# A nanobody against a Sphingomonas CdiI immunity protein

The nanobody (VHH) covers a mostly helical surface of a CdiI immunity protein domain-containing protein from Sphingomonas, where a small hydrophobic patch is bordered by acidic and basic side chains. Every structure and effect on binding here is a computed estimate, and none is measured.

Target sequence: MTHSLTSTEQVLGGYLHQDWPGEFSTVDAAVAAMINAEPRSLREAAVSEIDALLARETDEARLRTILTDEAGCYYNPASEGSSYRDWLSGLVVRLAR

Starting nanobody: QVQLVESGGGLVQAGGSLRLSCAASRSDVNIRLMGWYRQAPGKQRELVADILDTGSTYYADSVKGRFTIARDNAKNTAYLQMNSLKPEDTAVYYCNAGEGTGPEEDLWGQGTQVTVSS

Backbone model:
């Protein structure tokens, strides 16, 4: 069954998976690898999904749960002093490029 | 056809500020992504800042905390406030509008020179 973050899972889950620090030295390296490998149409679909998520969810704990459980994203922006909202807002701009 | 026109460049001492503007020739089209790139002599063009029509922004690490991008969607105009300028910021600054599926389909301005003297 399709969930609301299907495309987001495809661009994040394979890169920011549970063992991502063993594959990528930084979150920015993982995102750069994803942008270099994934088609623009998929990245644009993820932008739409994330924009909708940010419009409907204001609670950081909910965003953490959703990103982990529905998008397979195991990076926690708090590890670098950021919030999910701030990190996702910057991410969608990178993905739209 | 949409054209982008930059303005606001010039010569400024280190520590100073400049405000760049980028106006699209038409306000009746939706421009999803606007931003600035810069190119210094002998270097590749690099992204400085981007802003979506939703207001979301992204900055290069080298300018975070010093530069601020904003836009007026009604005018299809983007603004780059550049504070605490350094000689390393010296470059030609190009406005970009992300309309297509890659850099070759983007709209580019003609560029405006920013020179920061030490």
């Amino acid at each position: 069954m399709t969930h609301s973050l299907t495309s987001t899972e495809q661009v994040l889950g394979g890169y920011l998976h549970q063992d991502w620090p063993g594959e990528f030295s930084t979150v920015d390296a993982a995102v750069a690898a994803m942008i270099n490998a994934e088609p623009r149409s998929l990245r644009e679909a993820a932008v739409s999904e994330i924009d909708a998520l940010l419009a409907r969810e204001t609670d950081e704990a909910r965003l953490r749960t959703i990103l982990t459980d529905e998008a397979g994203c195991y990076y926690n922006p708090a590890s670098e002093g950021s919030s999910y909202r701030d990190w996702l807002s910057g991410l969608v701009v990178r993905l739209a490029r | 056809q949409v054209q982008l026109v930059e303005s606001g460049g010039g010569l400024v001492q280190a520590g100073g500020s400049l405000r760049l503007s980028c106006a699209a020739s038409r306000s009746d089209v939706n421009i999803r992504l606007m931003g600035w790139y810069r190119q210094a002599p002998g270097k590749q063009r690099e992204l400085v800042a981007d802003i979506l029509d939703t207001g979301s922004t992204y900055y290069a690490d080298s300018v975070k905390g010093r530069f601020t991008i904003a836009r007026d969607n009604a005018k299809n105009t983007a603004y780059l406030q550049m504070n605490s300028l350094k000689p390393e910021d010296t470059a030609v600054y190009y406005c970009n509008a992300g309309e297509g599926t890659g850099p070759e389909e983007d709209l580019w301005g003609q560029g405006t020179q920013v020179t920061v003297s030490s």

Residues are numbered sequentially along each chain, without an antibody numbering scheme. Edits are always to the nanobody, and each variant is compared with the parent sequence, the best design up to that point.

## 1. Y58D and N96T

Y58, in CDR2, lies against the target's G90, V93 and R94, while N96, in CDR3, hydrogen-bonds to the target's R97. Replacing both is predicted to weaken binding greatly. No reliable pose emerges. Aspartate lacks the ring's packing surface and threonine may miss the hydrogen bond, but the two effects cannot be separated.

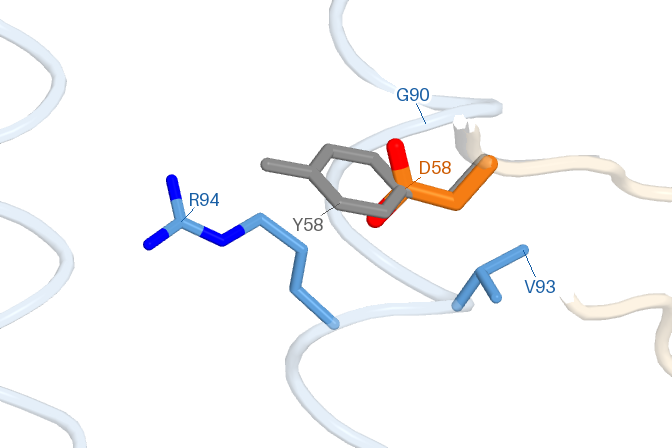
Y58D overlaid on the parent pose near target G90, V93 and R94, with the old side chain gray, the new one orange and target residues blue. Only one of the repeated predictions is pictured each time, with dashes for its possible hydrogen bonds; the text follows the consensus of the predictions, so the two can differ.

## 2. N96E

This edit alone replaces the nanobody's asparagine that hydrogen-bonds to target R97. The predicted effect is negative, and the binder's placement is uncertain. Although glutamate could pair with arginine, it may be too long here, or crowd the charge of the nanobody's D50 and D106, which already engage that residue.

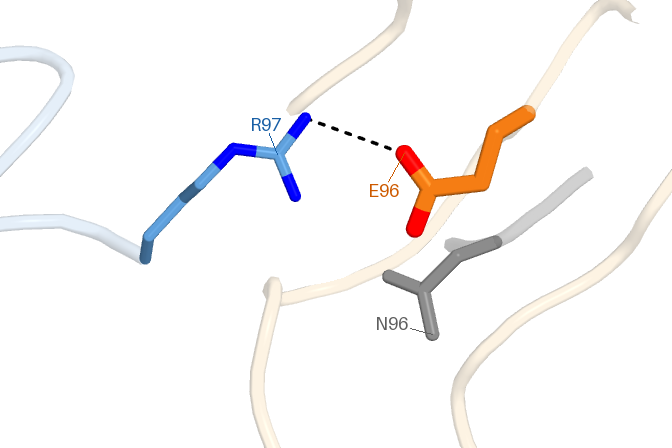
N96E beside target R97.

## 3. S56R, Y58W and E105D

In CDR2, S56 only grazes target S89, V92 and V93, and Y58 rests on target G90, V93 and R94. E105, in CDR3, has no stable contact. The combination is computed to be favorable and becomes the parent sequence.

R56 forms a salt bridge with target D51, hydrogen-bonds to target S89 and lies against target V92. W58 keeps the tyrosine's partners, D105 remains free, and the binder's L52 gains target A96. Arginine's reach and charge offer a plausible explanation, though this variant isolates none of the edits.

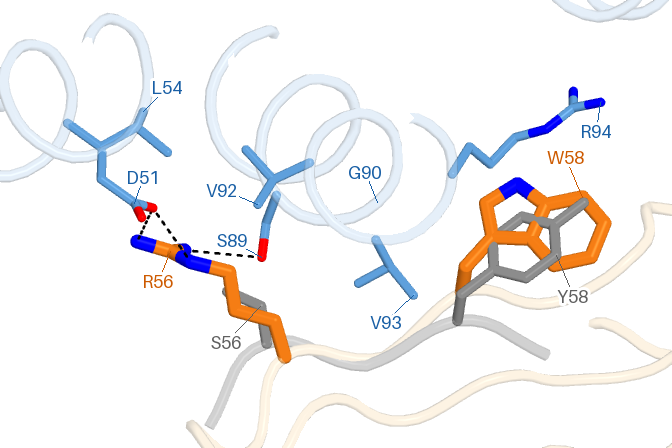
S56R and Y58W with target D51, S89, G90, V92, V93 and R94.

## 4. R56L, W58R and G98Y

R56 bridges to target D51, W58 covers target G90, V93 and R94, and G98 in CDR3 makes no lasting contact. Together these edits are computed to be strongly unfavorable, leaving no dependable pose. Leucine cannot form the salt bridge, and R58 may be repelled by target R94. The tyrosine's role is unknown.

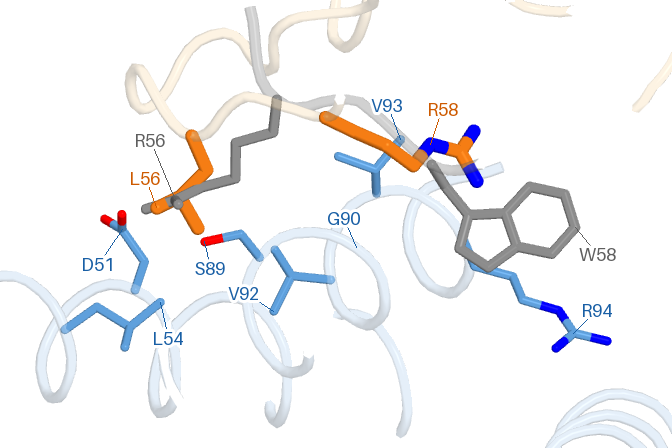
R56L and W58R near target D51, S89, V93 and R94.

## 5. R32E

R32, in CDR1, forms a salt bridge with target E44. Reversing its charge has a large negative predicted effect. E32 finds no stable partner, and the binder also loses the contact of L52 with target A96 and the hydrogen bond from R56 to target S89. Two acids facing each other probably unsettle the wider interface.

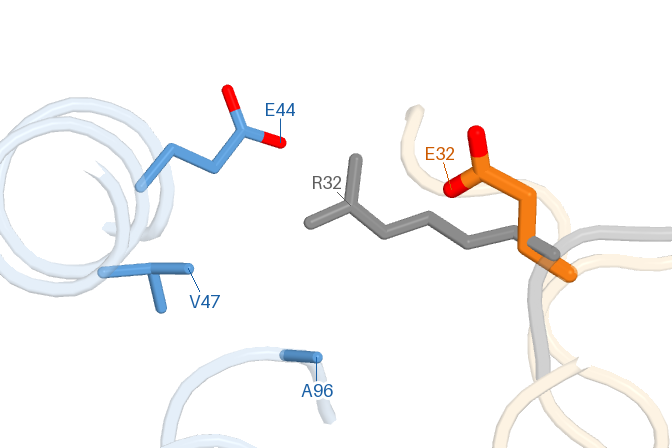
R32E with target E44, V47 and A96.

## 6. R56Y and W58N

R56 engages target D51, S89 and V92, and W58 spans target G90, V93 and R94. This variant is predicted to weaken binding sharply. Its pose is unresolved, but the loss of both a positive charge and a broad ring from CDR2 is a likely cause.

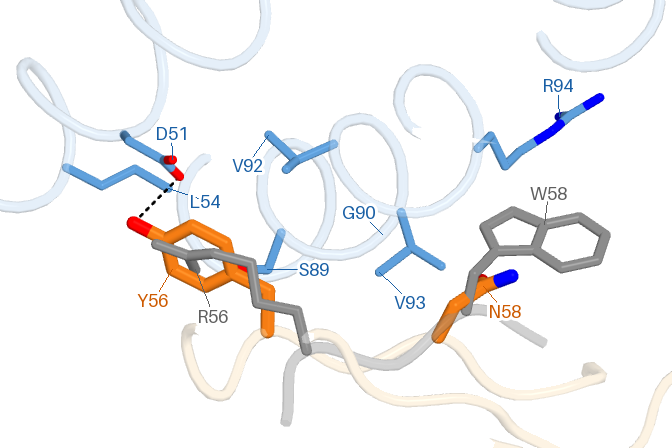
R56Y and W58N near target D51, S89, G90, V93 and R94.

## 7. D50E, L52I and T57E

All three sit in CDR2. D50 touches target V93 and pairs with target R97, L52 contacts target V93 and A96, and T57 brushes target S89, G90 and V93. The predicted effect is strongly negative.

E50 retains the salt bridge, I52 keeps only target V93, and E57 scarcely touches it. The binder's R32 gains contacts with target E44, V47 and S48, but its W58 leaves target G90 and R94, and its framework Y37 stops packing on target R97. The altered side-chain shapes may shift the binder off the hydrophobic patch.

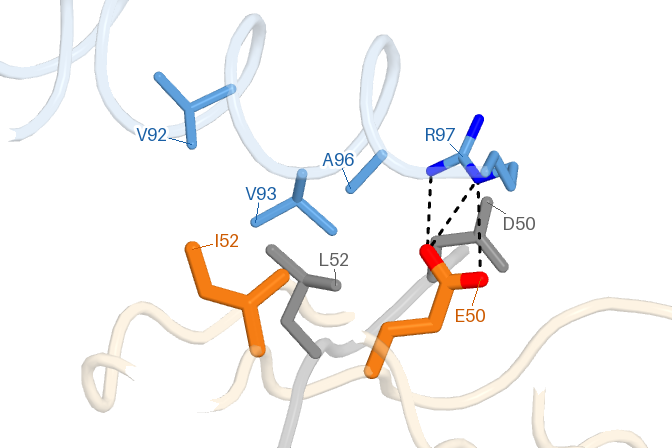
L52I and D50E with target V92, V93, A96 and R97.

## 8. R56W

Here the only edit replaces the arginine that binds target D51, S89 and V92. It is computed to be highly unfavorable. Tryptophan settles against target L54, S89 and V92 but makes neither the salt bridge nor the hydrogen bond. Hydrophobic bulk apparently cannot substitute for those polar interactions.

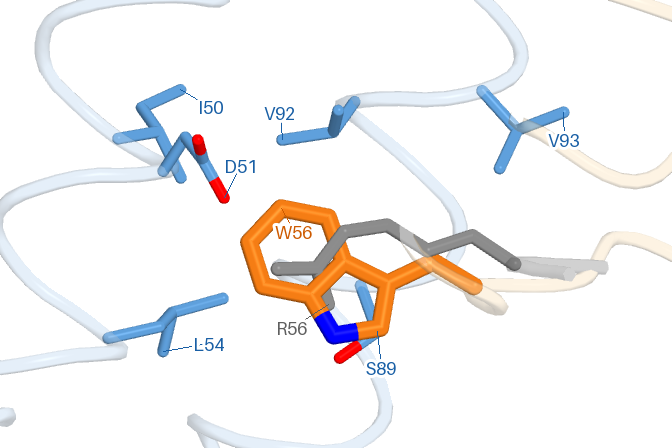
R56W among target D51, L54, S89 and V92.

## 9. R32I, R56M and T101S

R32 and R56 pair with target E44 and D51 respectively, while T101, in CDR3, skims target R40. The three edits are predicted to weaken binding substantially, and no trustworthy pose results. Removing both salt bridges probably matters more than the conservative serine.

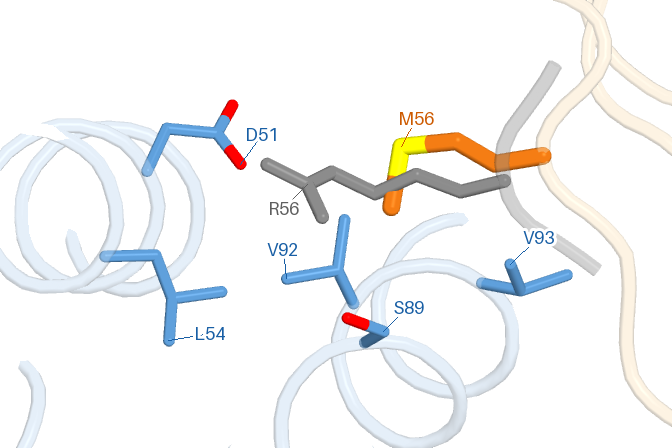
R56M near target D51, S89 and V92.

## 10. R56L, W58R and T101N

The CDR2 edits of variant 4 recur, replacing the partners of target D51 and V93, now with an edit to T101 at the edge of target R40. The predicted effect is again very negative, with no clear placement. Since the accompanying edit differs, the shared pair is the likelier cause.

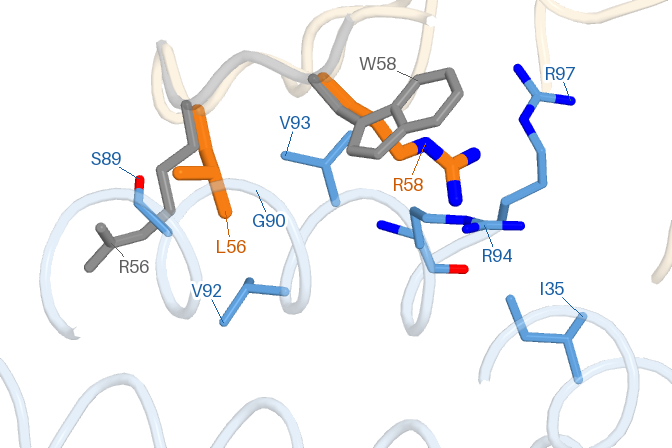
W58R and R56L overlaid on the parent pose near target S89, G90, V93 and R94.

## 11. G98K and G100E

Neither of these CDR3 glycines holds a steady target contact in the parent sequence. Replacing them is computed to be strongly favorable, and both edits are carried forward.

K98 lies against target R97 despite their like charges, and E100 has no stable partner. The binder's L33 gains target A96 and its D50 packs on target R97, while Y37 and L52 lose their packing on target R97 and V93 respectively. The contacts do not fully explain the gain; replacing two flexible glycines may stiffen the loop.

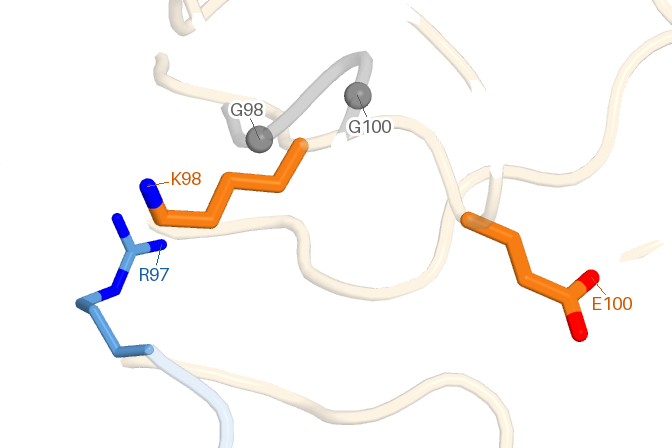
G98K and G100E with target R97.

## 12. R56L

R56, still paired with target D51 and touching target S89 and V92, now becomes leucine with no other edit. This is predicted to weaken binding greatly. L56 keeps the packing but loses both polar bonds, and the binder's D50 no longer packs on target R97. As in variant 8, the arginine's charged tip appears to be what counts.

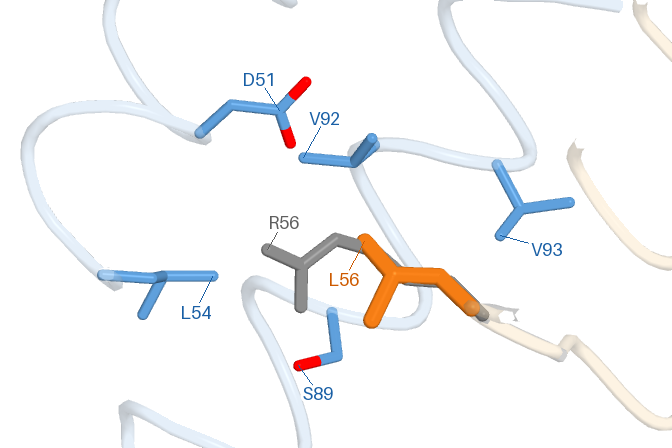
R56L with target D51, S89 and V92.

## 13. L52P and R56K

L52 now only brushes target V92, V93 and A96, while R56 bonds to target D51 and S89. The pair of edits is computed to be very unfavorable and yields no reliable pose. Proline may distort CDR2, and lysine may not reproduce arginine's hydrogen bonding, so this is no clean test of keeping the charge.

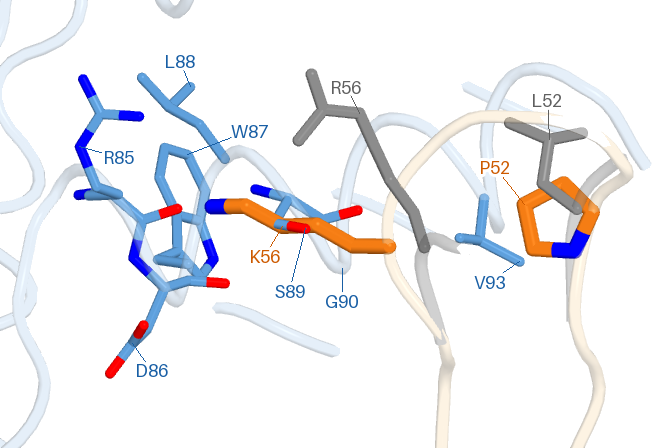
R56K and L52P overlaid on the parent pose near target S89, G90 and V93.

## 14. K98N

K98 runs alongside target R97. Shortening and neutralizing it has a negative predicted effect. N98 just reaches target R40, and the binder's Y37 and L52 regain their earlier packing, while L33 loses target A96 and R56 stops packing on target S89. This suggests that lysine contributes to the gain in variant 11, perhaps through its long aliphatic stem.

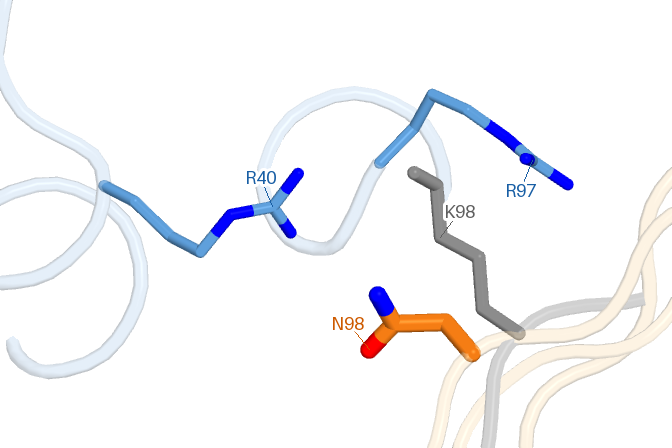
K98N with target R40 and R97.

## 15. R56S and K98I

R56 ties CDR2 to target D51 and S89, and K98 contacts target R97. The variant is predicted to weaken binding severely. I98 still packs on that arginine, but S56 merely grazes target S89 and V93. Renewed packing by the binder's Y37 and L52 comes with losses at D50 and W58. The missing salt bridge is the likelier cause, although isoleucine is not tested alone.

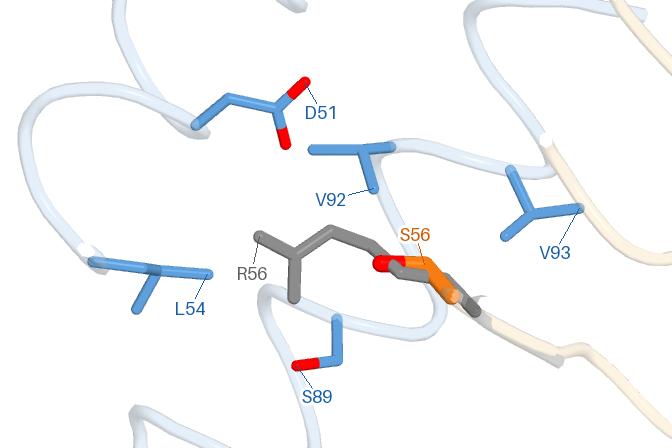
R56S near target D51, S89 and V93.

## 16. R56N, W58L and E104D

R56 bonds to target D51 and S89, W58 covers target G90, V93 and R94, and E104 in CDR3 has no regular partner. These edits are computed to be unfavorable.

N56 hydrogen-bonds to target D51 and S89, as do the binder's T54 and T57 backbone respectively. L58 keeps the tryptophan's partners and D104 stays free, but the binder's D50 and K98 lose their packing on target R97. The polar network may explain why the penalty is milder than in other variants replacing R56.

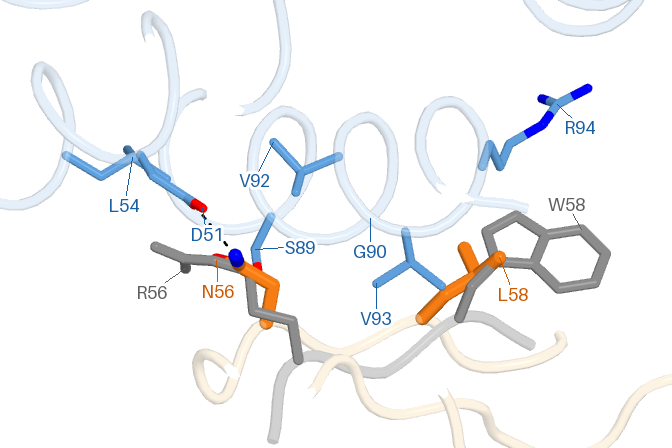
R56N and W58L with target D51, S89, G90, V93 and R94.

## 17. L33I

L33, in CDR1, rests on target A96 and R97. Swapping it for its isomer is predicted to weaken binding. I33 keeps only target R97, while the binder's L52 gains target V93 and its R56 loses packing on target S89. Branching closer to the backbone probably fits this spot less well.

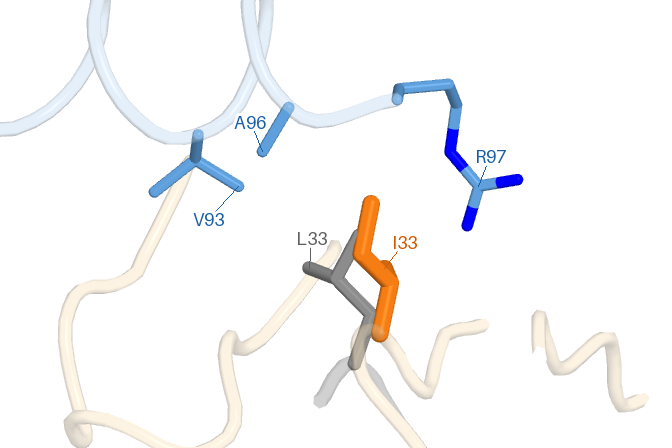
L33I with target V93, A96 and R97.

## 18. G102N

G102, in CDR3, has no steady contact with the target. The predicted effect of asparagine is positive, and the edit is kept. N102 makes no stable contact either, but the neighboring P103 now packs on target R40, and the binder's D106 loses its salt bridge to target R97. The benefit is probably indirect, through loop shape.

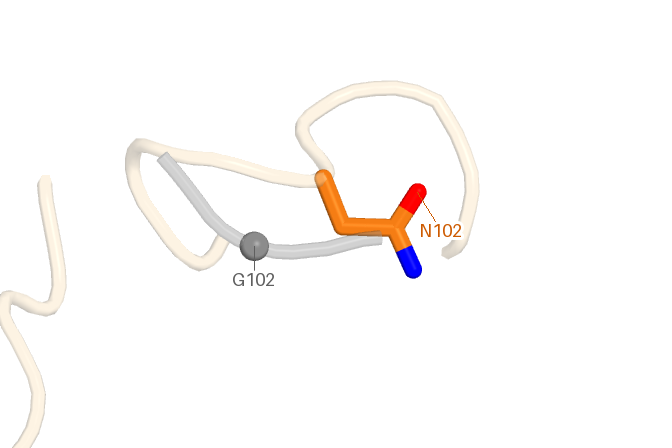
G102N, with no target residue close enough to be drawn.

## What the target wants from a binder

Variant 18 is the best design overall. It carries S56R, Y58W, G98K, G100E, G102N and E105D, has a confidently modelled interface, and is predicted to bind much more strongly than the starting nanobody.

Final nanobody: QVQLVESGGGLVQAGGSLRLSCAASRSDVNIRLMGWYRQAPGKQRELVADILDTGRTWYADSVKGRFTIARDNAKNTAYLQMNSLKPEDTAVYYCNAKEETNPEDDLWGQGTQVTVSS

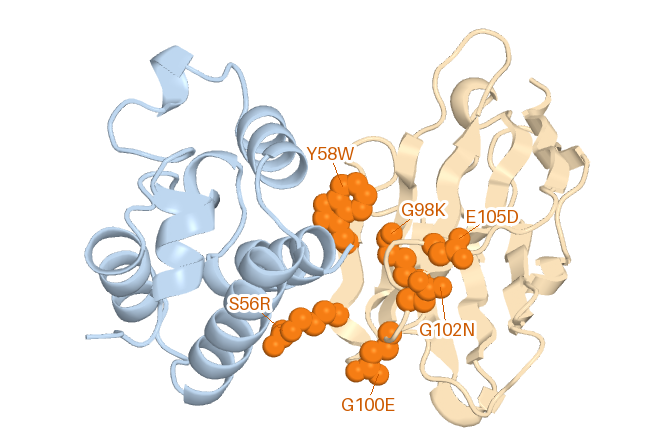
The final complex, with the target pale blue, the binder pale orange and side chains that differ from the start as orange spheres.

The predictions favor arginines at binder positions 32 and 56, facing target E44 and D51, with R56 also hydrogen-bonding to target S89. They favor a broad aromatic residue at binder position 58 over target G90, V93 and R94, though tryptophan is never compared with tyrosine alone, and leucine at position 33 against target A96 and R97.

Target R97 is the hub of the final model: the binder's D50 supplies a salt bridge, Y37 and N96 supply hydrogen bonds, and L33, L47 and K98 pack around it. The binder's P103 and E104 engage target R40 through packing and a salt bridge. CDR3 appears to benefit from replacing glycines, even where the new side chain touches nothing.

The predictions argue against an acid at binder position 32 or 96, a purely hydrophobic side chain at 56, isoleucine at 33 and asparagine at 98. Charged or small polar residues at position 58 also fare poorly, though only ever alongside other edits.